# Substitutions in a minibinder against an Aquimarina response regulator

Target, a response regulator from Aquimarina (possibly one domain of it): MDKKLNTIMLVDDDSNTNLYNEYIINRLGIFEEIKIFQNGKHALEFLATKDEKGKFPQPEIIFLDINMPIMNGWEFLEEYKELTKRQQADILIAMLTSSMNTEDSEKALSSGVVKEFIHKPLIEDRIKEIIDKYFLKD

Starting minibinder: SDYTEEDVKELEKEIKKELKKVEDLEVLWNVMYNFGGEINEKIQKAKSKKVRKMYKKLLKALLDPQIEVQKKIEKRKKAEEKGGGGKKKQ

Computed backbone of the complex, before any changes:
């Protein structure tokens, strides 16, 4: 059964990466909304802020670039961990460069808030696998 | 001042020329990625609606082949795993 989801969030300071990933995600037709943040602090502010109905955004998925320069992904994760479950996404997936080693992947997973990591660039089939794994399960 | 229709056509010609030079799939993907960023920057800066629309059309024409290049990269990686490493994932 194909599942329609509401919000996927991209946190990546590279506008070119965001452009490509947005296009890939739109081709899938699974998400109603794509929220893109080039600044981790703005992303955290968004997550922590209630809308006019008193609800937090609560995206299903966050794809986080670990290597952001102003607030790098590790700093983002430290602040993200302090959010409540109602402020957090259903899952957060760390995006790593292909040059990052096993230690970086282990560090991401040990944070307690990262479900898994993937290497850039984002791939349609990989997104489908993540959705099947985490959102089509009973 | 503003970007023109001729600027868009010149960029398209440059993209086609540069992409023909590249044989390595991963390098090709990265070159396409960089051109995508350049086109997007021009979309943001162009003042004419007609010129912006032309750049958006060029961008779409680049992104679809780029996805196909990524698919080729993934298929090559899977073939290398079976041919070179065979059973690593099993």
């Amino acid at each position: 059964m194909d599942k329609k989801l509401n919000t996927i969030m991209l946190v990546d300071d590279d506008s070119n990466t965001n452009l490509y990933n947005e296009y890939i995600i739109n081709r899938l037709g699974i998400f109603e909304e794509i929220k893109i943040f080039q600044n981790g602090k703005h992303a955290l502010e968004f997550l922590a802020t209630k809308d006019e109905k008193g609800k937090f955004p609560q995206p299903e998925i966050i794809f986080l670039d670990i290597n952001m320069p102003i607030m790098n992904g590790w700093e983002f994760l430290e602040e993200y961990k302090e959010l409540t479950k109602r402020q957090q996404a259903d899952i957060l997936i760390a995006m790593l460069t292909s040059s990052m080693n096993t230690e970086d992947s282990e560090k991401a997973l040990s944070s307690g808030v990262v479900k898994e990591f993937i290497h850039k660039p984002l791939i349609e089939d990989r997104i489908k696998e993540i959705i099947d794994k985490y959102f089509l399960k009973d | 001042s503003d970007y023109t229709e001729e600027d868009v056509k010149e960029l398209e010609k440059e993209i086609k020329k540069e992409l023909k030079k590249v044989e390595d799939l991963e390098v090709l993907w990265n070159v396409m990625y960089n051109f995508g960023g350049e086109i997007n920057e021009k979309i943001q800066k162009a003042k004419s609606k007609k010129v912006r629309k032309m750049y958006k059309k060029l961008l779409k024409a680049l992104l679809d082949p780029q996805i196909e290049v990524q698919k080729k990269i993934e298929k090559r990686k899977k073939a290398e795993e079976k041919g070179g490493g065979g059973k690593k994932k099993q």

All structures and outcomes here come from computer prediction, not measurement, and real binding may differ.

## p.Glu6Ala + p.Ala61Lys

Problem: Is p.Glu6Ala + p.Ala61Lys predicted to gain or lose affinity for the target?

Solution: Neither; predicted affinity holds. Binder positions 6, in the first helix, and 61, in the third, make no steady target contact before or after, which probably explains the tolerance. The starting design remains the running best.

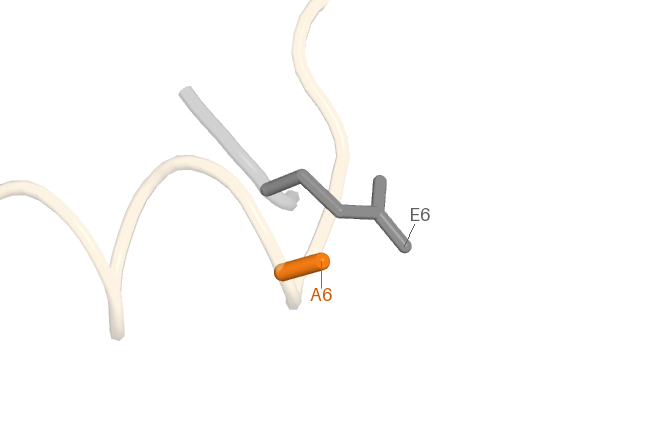
The p.Glu6Ala site, with the old side chain gray and the new one orange; target residues, blue in these close-ups, are too distant to appear. In every panel, a dashed line is a polar contact in that particular model; a bond that most other predictions lack is treated as absent in the text.

## p.Lys17Arg

Problem: Rank p.Lys17Arg against the running best: which is expected to bind more strongly?

Solution: They look equivalent in the model. This swap in the binder's first helix preserves the positive charge, and neither side chain steadily touches the target. Lys17 stays.

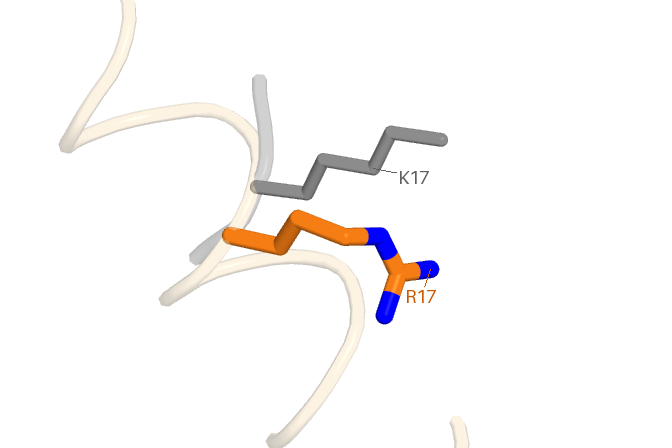
The p.Lys17Arg site, with no target residue near enough to draw.

## p.Glu74Met

Problem: What is the predicted binding consequence of p.Glu74Met?

Solution: Reduced binding is predicted. Glu74, in the binder's third helix, rests against target Ile123, and so does methionine. A hydrophobic side chain might seem the natural partner for isoleucine, and the contacts do not explain why it fares worse. Glu74 stays.

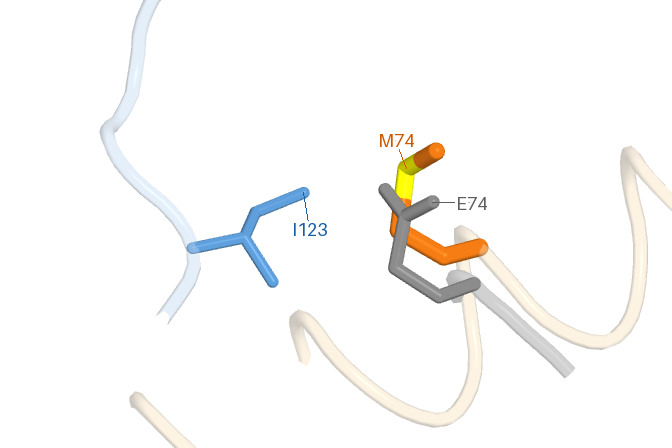
The p.Glu74Met substitution beside target Ile123.

## p.Asp2Tyr

Problem: Does the model make p.Asp2Tyr a better or a worse binder?

Solution: Neither; it is predicted to stay comparable. Position 2, in the binder's opening loop, has no steady target contact with either residue. Elsewhere, binder Trp29 loses its hydrogen bond to target Tyr20 at no evident cost. The variant is not kept.

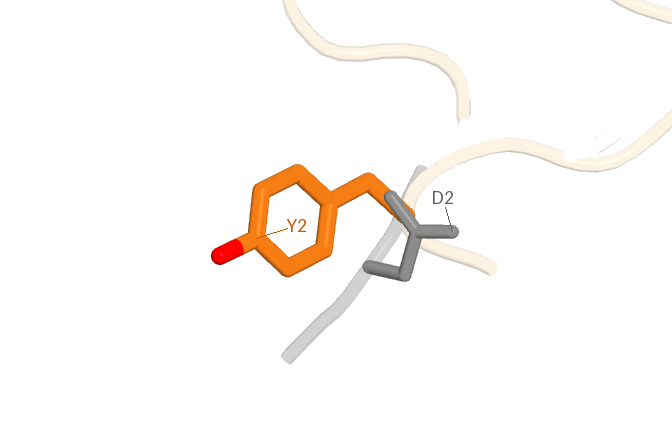
The p.Asp2Tyr site, with no target residue within drawing range.

## p.Gln70Glu

Problem: If we make p.Gln70Glu, do we lose predicted affinity?

Solution: Yes, predicted affinity falls. Gln70, in the binder's third helix, lies against target Ile123. Glutamate keeps that contact and adds a hydrogen bond to the backbone of target Glu124. Placing a charge beside a hydrophobic residue, and near an acidic one, may cost more than the bond repays. Gln70 stays.

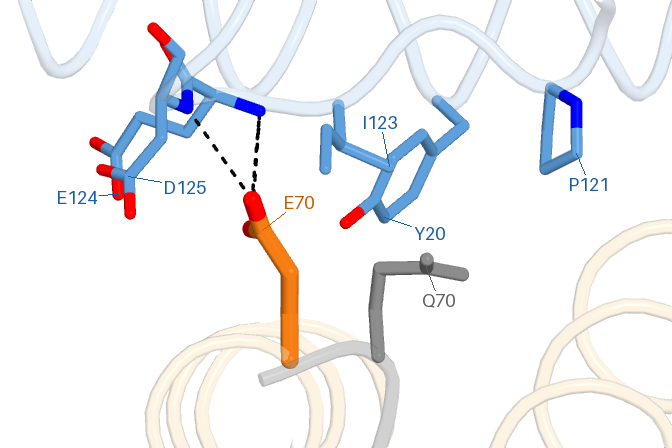
The p.Gln70Glu substitution with target Tyr20, Pro121, Ile123, Glu124 and Asp125.

## p.Lys71Ile + p.Glu74Arg

Problem: I need predicted binding at least as good as the running best. Does p.Lys71Ile + p.Glu74Arg clear that bar?

Solution: No, it is predicted to fall far short. In the binder's third helix, Lys71 sits near the like charge of target Arg27, and Glu74 touches target Ile123. Removing a repulsion sounds helpful, but the model cannot place this variant reliably, so its contacts are unknown and neither substitution can be singled out. Both are dropped.

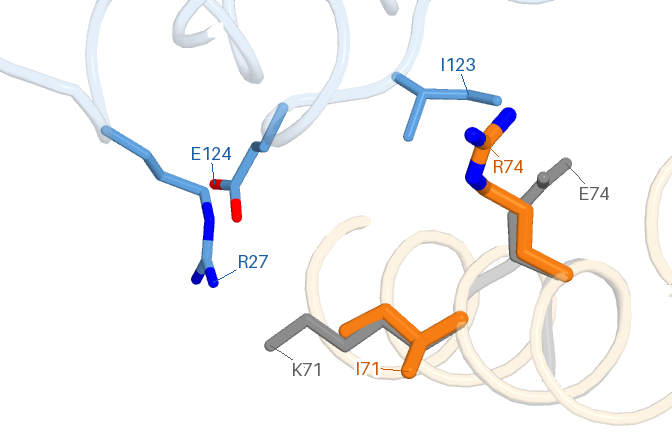
The p.Lys71Ile + p.Glu74Arg variant laid onto the earlier design's pose, with target Arg27, Ile123 and Glu124.

## p.Asn40Ser

Problem: Is p.Asn40Ser likely to gain or lose affinity in the model?

Solution: It is predicted to lose affinity. Asn40, in the binder's second helix, packs against target Leu19, which the shorter serine only grazes. Even a polar side chain can supply useful packing, and reach seems to matter here. Asn40 stays.

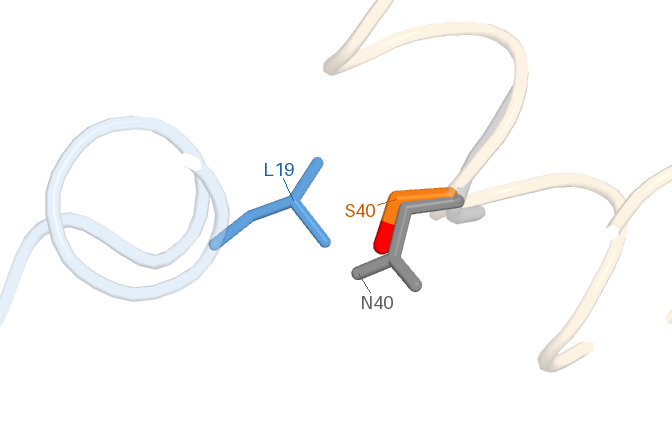
The p.Asn40Ser substitution next to target Leu19.

## p.Leu59Lys + p.Lys60Arg

Problem: Which is predicted to bind more strongly, p.Leu59Lys + p.Lys60Arg or the running best?

Solution: The running best is predicted to be far stronger. In the binder's third helix, Leu59 packs against target Leu19, while Lys60 just brushes target Tyr23. The variant has no trustworthy bound arrangement. Putting a charge into a leucine-to-leucine contact is a plausible cause, though the paired change leaves that unproven. Neither is kept.

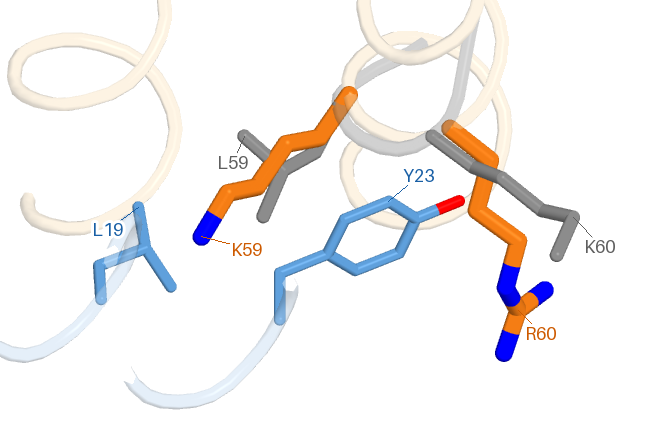
The p.Leu59Lys + p.Lys60Arg variant overlaid on the earlier design's pose, with target Leu19 and Tyr23.

## p.Ile67Thr + p.Glu74Lys

Problem: What does p.Ile67Thr + p.Glu74Lys do to modelled binding?

Solution: Modelled binding is greatly reduced. Ile67, in the binder's third helix, nestles among target Tyr20, Tyr23, Ile24 and Arg27, and Glu74 meets target Ile123. The model finds no convincing placement for the variant. Smaller, more polar threonine may fill that largely hydrophobic site poorly, but the charge reversal at 74 could also contribute. Both are dropped.

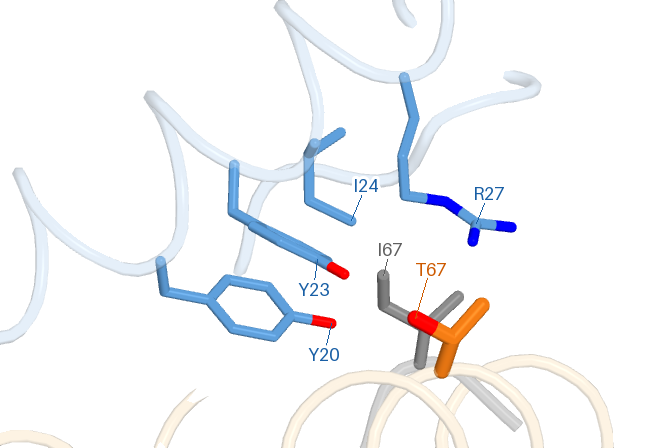
The p.Ile67Thr substitution, with the variant laid onto the earlier design's pose, among target Tyr20, Tyr23, Ile24 and Arg27.

## p.Tyr33Trp

Problem: Would you expect p.Tyr33Trp to make a better or a worse binder?

Solution: A better binder, by prediction. Tyr33, in the binder's second helix, hydrogen-bonds to target Asp14 and Thr17, including the latter's backbone, and packs against Asn16 and Thr17. Tryptophan gives up those bonds, keeps the packing and also reaches target Tyr20.

Elsewhere, binder Asn40 gains a hydrogen bond to target Asn16, binder Lys60 settles against target Tyr23, and binder Lys71 forms a salt bridge with target Glu124. Nonpolar contact with Tyr20 may be worth more than the lost bonds, though these other shifts could help too. This variant becomes the running best.

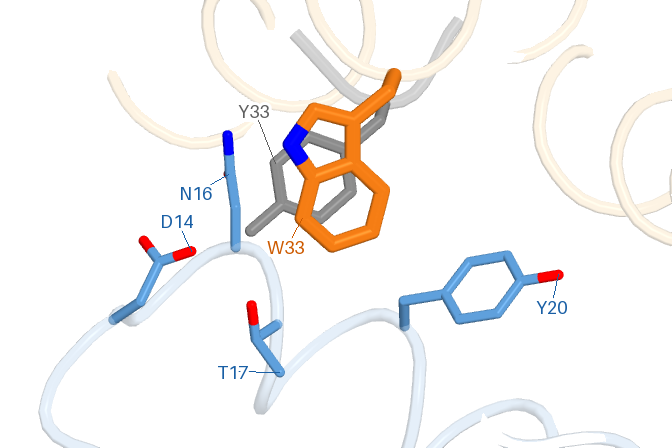
The p.Tyr33Trp substitution with target Asp14, Asn16, Thr17 and Tyr20.

## p.Leu63Pro + p.Glu68Tyr

Problem: Does p.Leu63Pro + p.Glu68Tyr cost us predicted affinity?

Solution: Yes, predicted affinity falls sharply. In the running best, binder Leu63 lies against target Tyr20 and Tyr23, while binder Glu68 only skims target Arg27. The variant cannot be positioned with confidence. Proline lacks the backbone hydrogen a helix needs and may distort the third helix, although the effect of Tyr68 cannot be separated. Neither is kept.

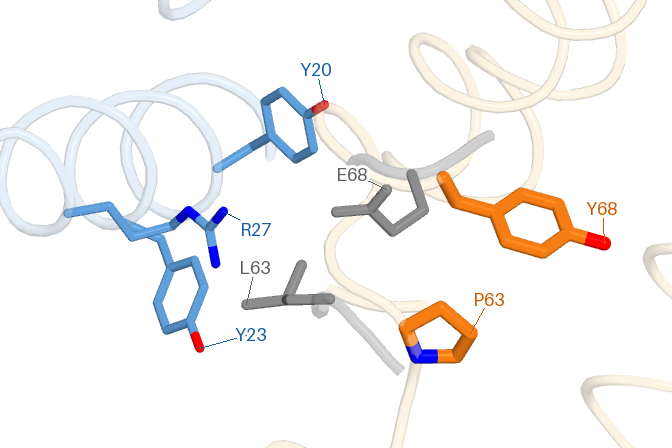
The p.Leu63Pro + p.Glu68Tyr variant superposed on the earlier design's pose, with target Tyr20, Tyr23 and Arg27.

## p.Lys60Trp

Problem: Is p.Lys60Trp expected to bind at least as well as the running best?

Solution: No, it is predicted to fall short. Binder Lys60 both packs against target Tyr23 and hydrogen-bonds to it. Tryptophan retains only the packing, suggesting that a large ring is no replacement for a flexible side chain able to make that bond. Lys60 stays.

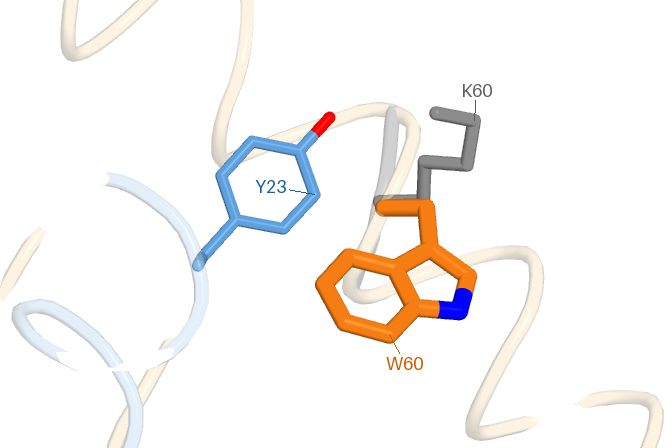
The p.Lys60Trp substitution beside target Tyr23.

## p.Leu59Val + p.Glu74Asn

Problem: Should we expect p.Leu59Val + p.Glu74Asn to gain or lose affinity?

Solution: A loss is expected. Both substitutions shorten side chains on the binder's third helix. Val59 scarcely reaches target Leu19, and Asn74 scarcely reaches target Ile123, where their predecessors packed. Either loosened contact, or both, could account for the result. Both substitutions are dropped.

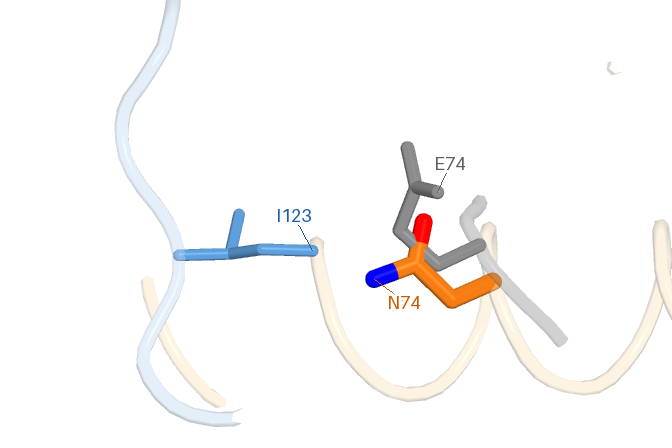
The p.Glu74Asn substitution beside target Ile123.

## p.Glu41Arg

Problem: How does p.Glu41Arg rank against the running best in predicted binding?

Solution: They are predicted to be about equal. Although it neighbours Asn40 in the binder's second helix, position 41 makes no steady target contact with either residue, so the charge reversal probably goes unfelt. Glu41 stays.

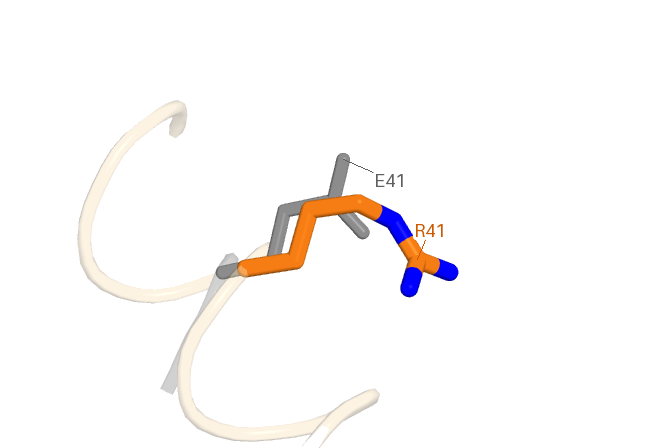
The p.Glu41Arg site, with no target residue close enough to show.

## p.Ile67Val + p.Glu68Lys

Problem: What is the computed effect of p.Ile67Val + p.Glu68Lys on binding?

Solution: Computed binding is reduced. Binder Ile67 touches target Tyr23, Ile24 and Arg27 in the running best; valine, one carbon smaller, loses Ile24. Lys68 gives up glutamate's glancing contact with Arg27, and binder Lys60 and Asp64 stop packing against Tyr23.

As with threonine, a smaller residue at 67 may underfill the site, but a positive charge at 68 could also be unwelcome near Arg27. Neither is kept.

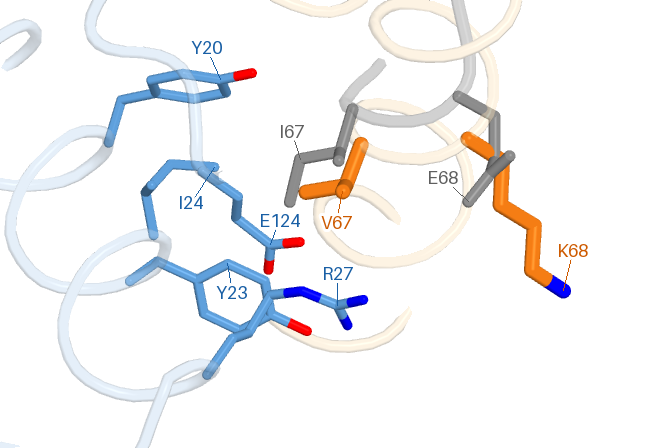
The p.Ile67Val + p.Glu68Lys substitutions with target Tyr20, Tyr23, Ile24, Arg27 and Glu124.

## p.Gln70Lys

Problem: Is p.Gln70Lys predicted to be a better or a worse binder?

Solution: A far worse one, the model predicts. Lysine still touches target Ile123, and binder Glu68 gains a salt bridge with target Arg27, but binder Trp29 loses its packing against target Tyr20. Since glutamate also fared worse, position 70 may prefer a neutral side chain to a charge of either sign. Gln70 stays.

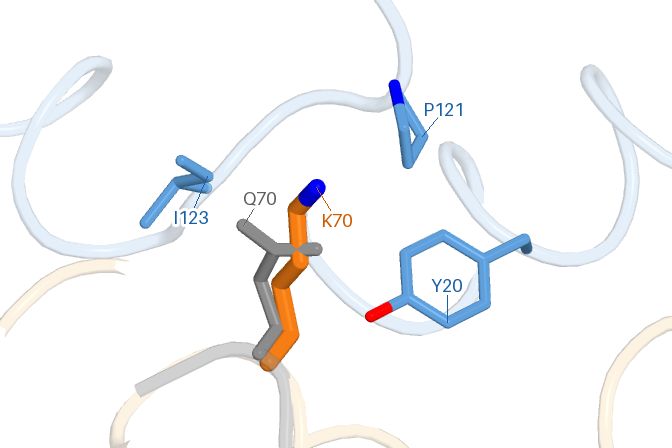
The p.Gln70Lys substitution with target Tyr20, Pro121 and Ile123.

## p.Trp33Leu + p.Ala61Lys

Problem: If we make p.Trp33Leu + p.Ala61Lys, does predicted affinity fall?

Solution: No, predicted affinity rises. Binder Leu33 keeps tryptophan's packing against target Asn16 and Tyr20 but lets go of Thr17. Binder Lys61, like alanine, has no steady target contact. The Asn40 hydrogen bond, Lys60 packing and Lys71 salt bridge that the binder gained with Trp33 all disappear, so the contacts do not readily explain the improvement.

Leucine may simply fit better against Tyr20. It is the likelier contributor, as Lys61 appeared earlier in a variant with unchanged predicted binding, but neither substitution is tested alone. Both carry forward into the new running best.

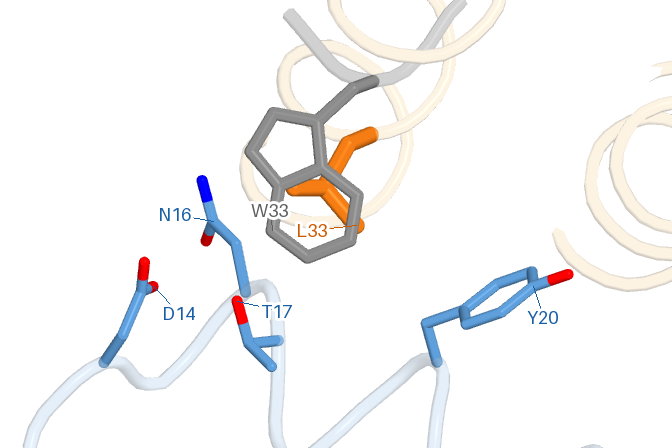
The p.Trp33Leu substitution with target Asp14, Asn16, Thr17 and Tyr20.

## p.Glu81Ala

Problem: Does p.Glu81Ala at least equal the running best in predicted binding?

Solution: Yes, it is predicted to match it. Position 81, late in the binder's third helix, has no steady target contact as glutamate or alanine, so trimming it probably leaves the interface alone. Glu81 stays.

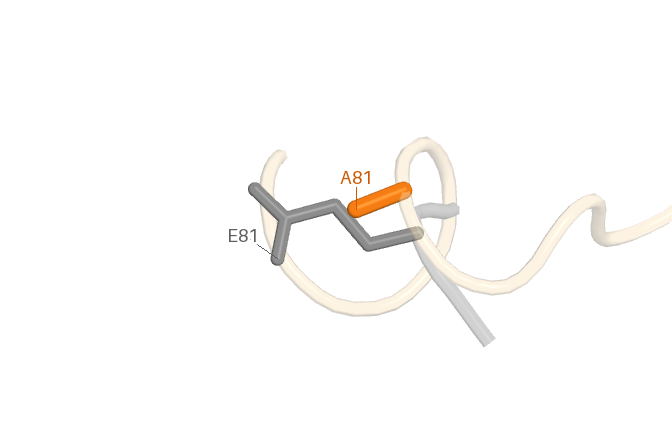
The p.Glu81Ala site, with no target residue near enough to appear.

## p.Gly36Ala

Problem: Is p.Gly36Ala expected to gain or lose affinity?

Solution: Neither; affinity is expected to hold. Gly36, in the binder's second helix, only grazes target Leu19, and the same is true of alanine. The extra methyl group seems to fit without adding useful packing. Gly36 stays.

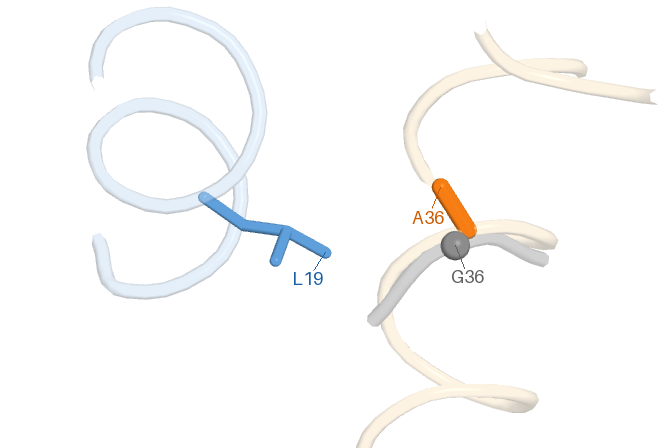
The p.Gly36Ala substitution near target Leu19.

## What this target wants from a binder

The best design overall differs from the start by p.Tyr33Leu + p.Ala61Lys. Its predicted binding is far better, and its interface is modelled with confidence.

Final minibinder: SDYTEEDVKELEKEIKKELKKVEDLEVLWNVMLNFGGEINEKIQKAKSKKVRKMYKKLLKKLLDPQIEVQKKIEKRKKAEEKGGGGKKKQ

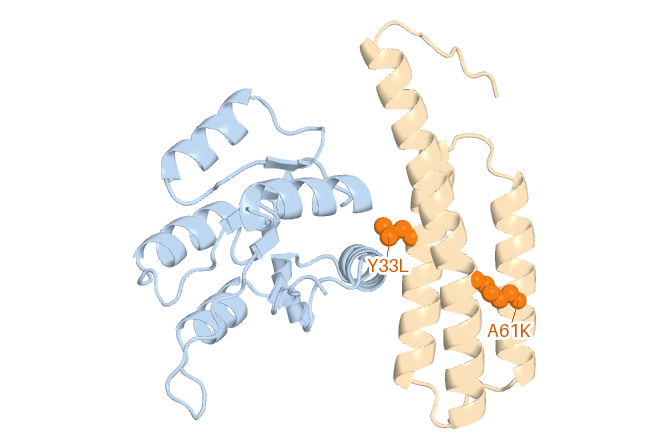
The whole final complex, with the target pale blue, the binder pale orange and the side chains that differ from the start as orange spheres.

The predictions favor hydrophobic packing against the target helix bearing Leu19, Tyr20, Tyr23 and Ile24. At binder position 33, tryptophan and leucine both reach Tyr20, and both designs outrank the one with hydrogen-bonding tyrosine. Ile67 lies centrally against Tyr20, Tyr23, Ile24 and Arg27, while Leu59 covers Leu19 and Leu63 meets Tyr23. These aliphatic residues look worth preserving, though each was changed only alongside another position. Binder Trp29 contacts Tyr20 and Pro121, and Gln66 contacts Tyr20, but neither was varied.

Around that core, the predictions favor polar side chains with enough reach: binder Asn40 against target Leu19, Lys60 hydrogen-bonding to Tyr23, and Glu74 against Ile123. Position 70 does best as neutral glutamine among the residues tried. Binder Asp64, also unvaried, hydrogen-bonds to Tyr23 and forms a salt bridge with Arg27.

The predictions argue against shortening side chains that pack, placing a charge at 59 or 70, tryptophan at 60, methionine at 74, and proline within the third helix. An added hydrogen bond or salt bridge is no guarantee of better predicted binding, and changes confined to positions away from the target leave it about the same.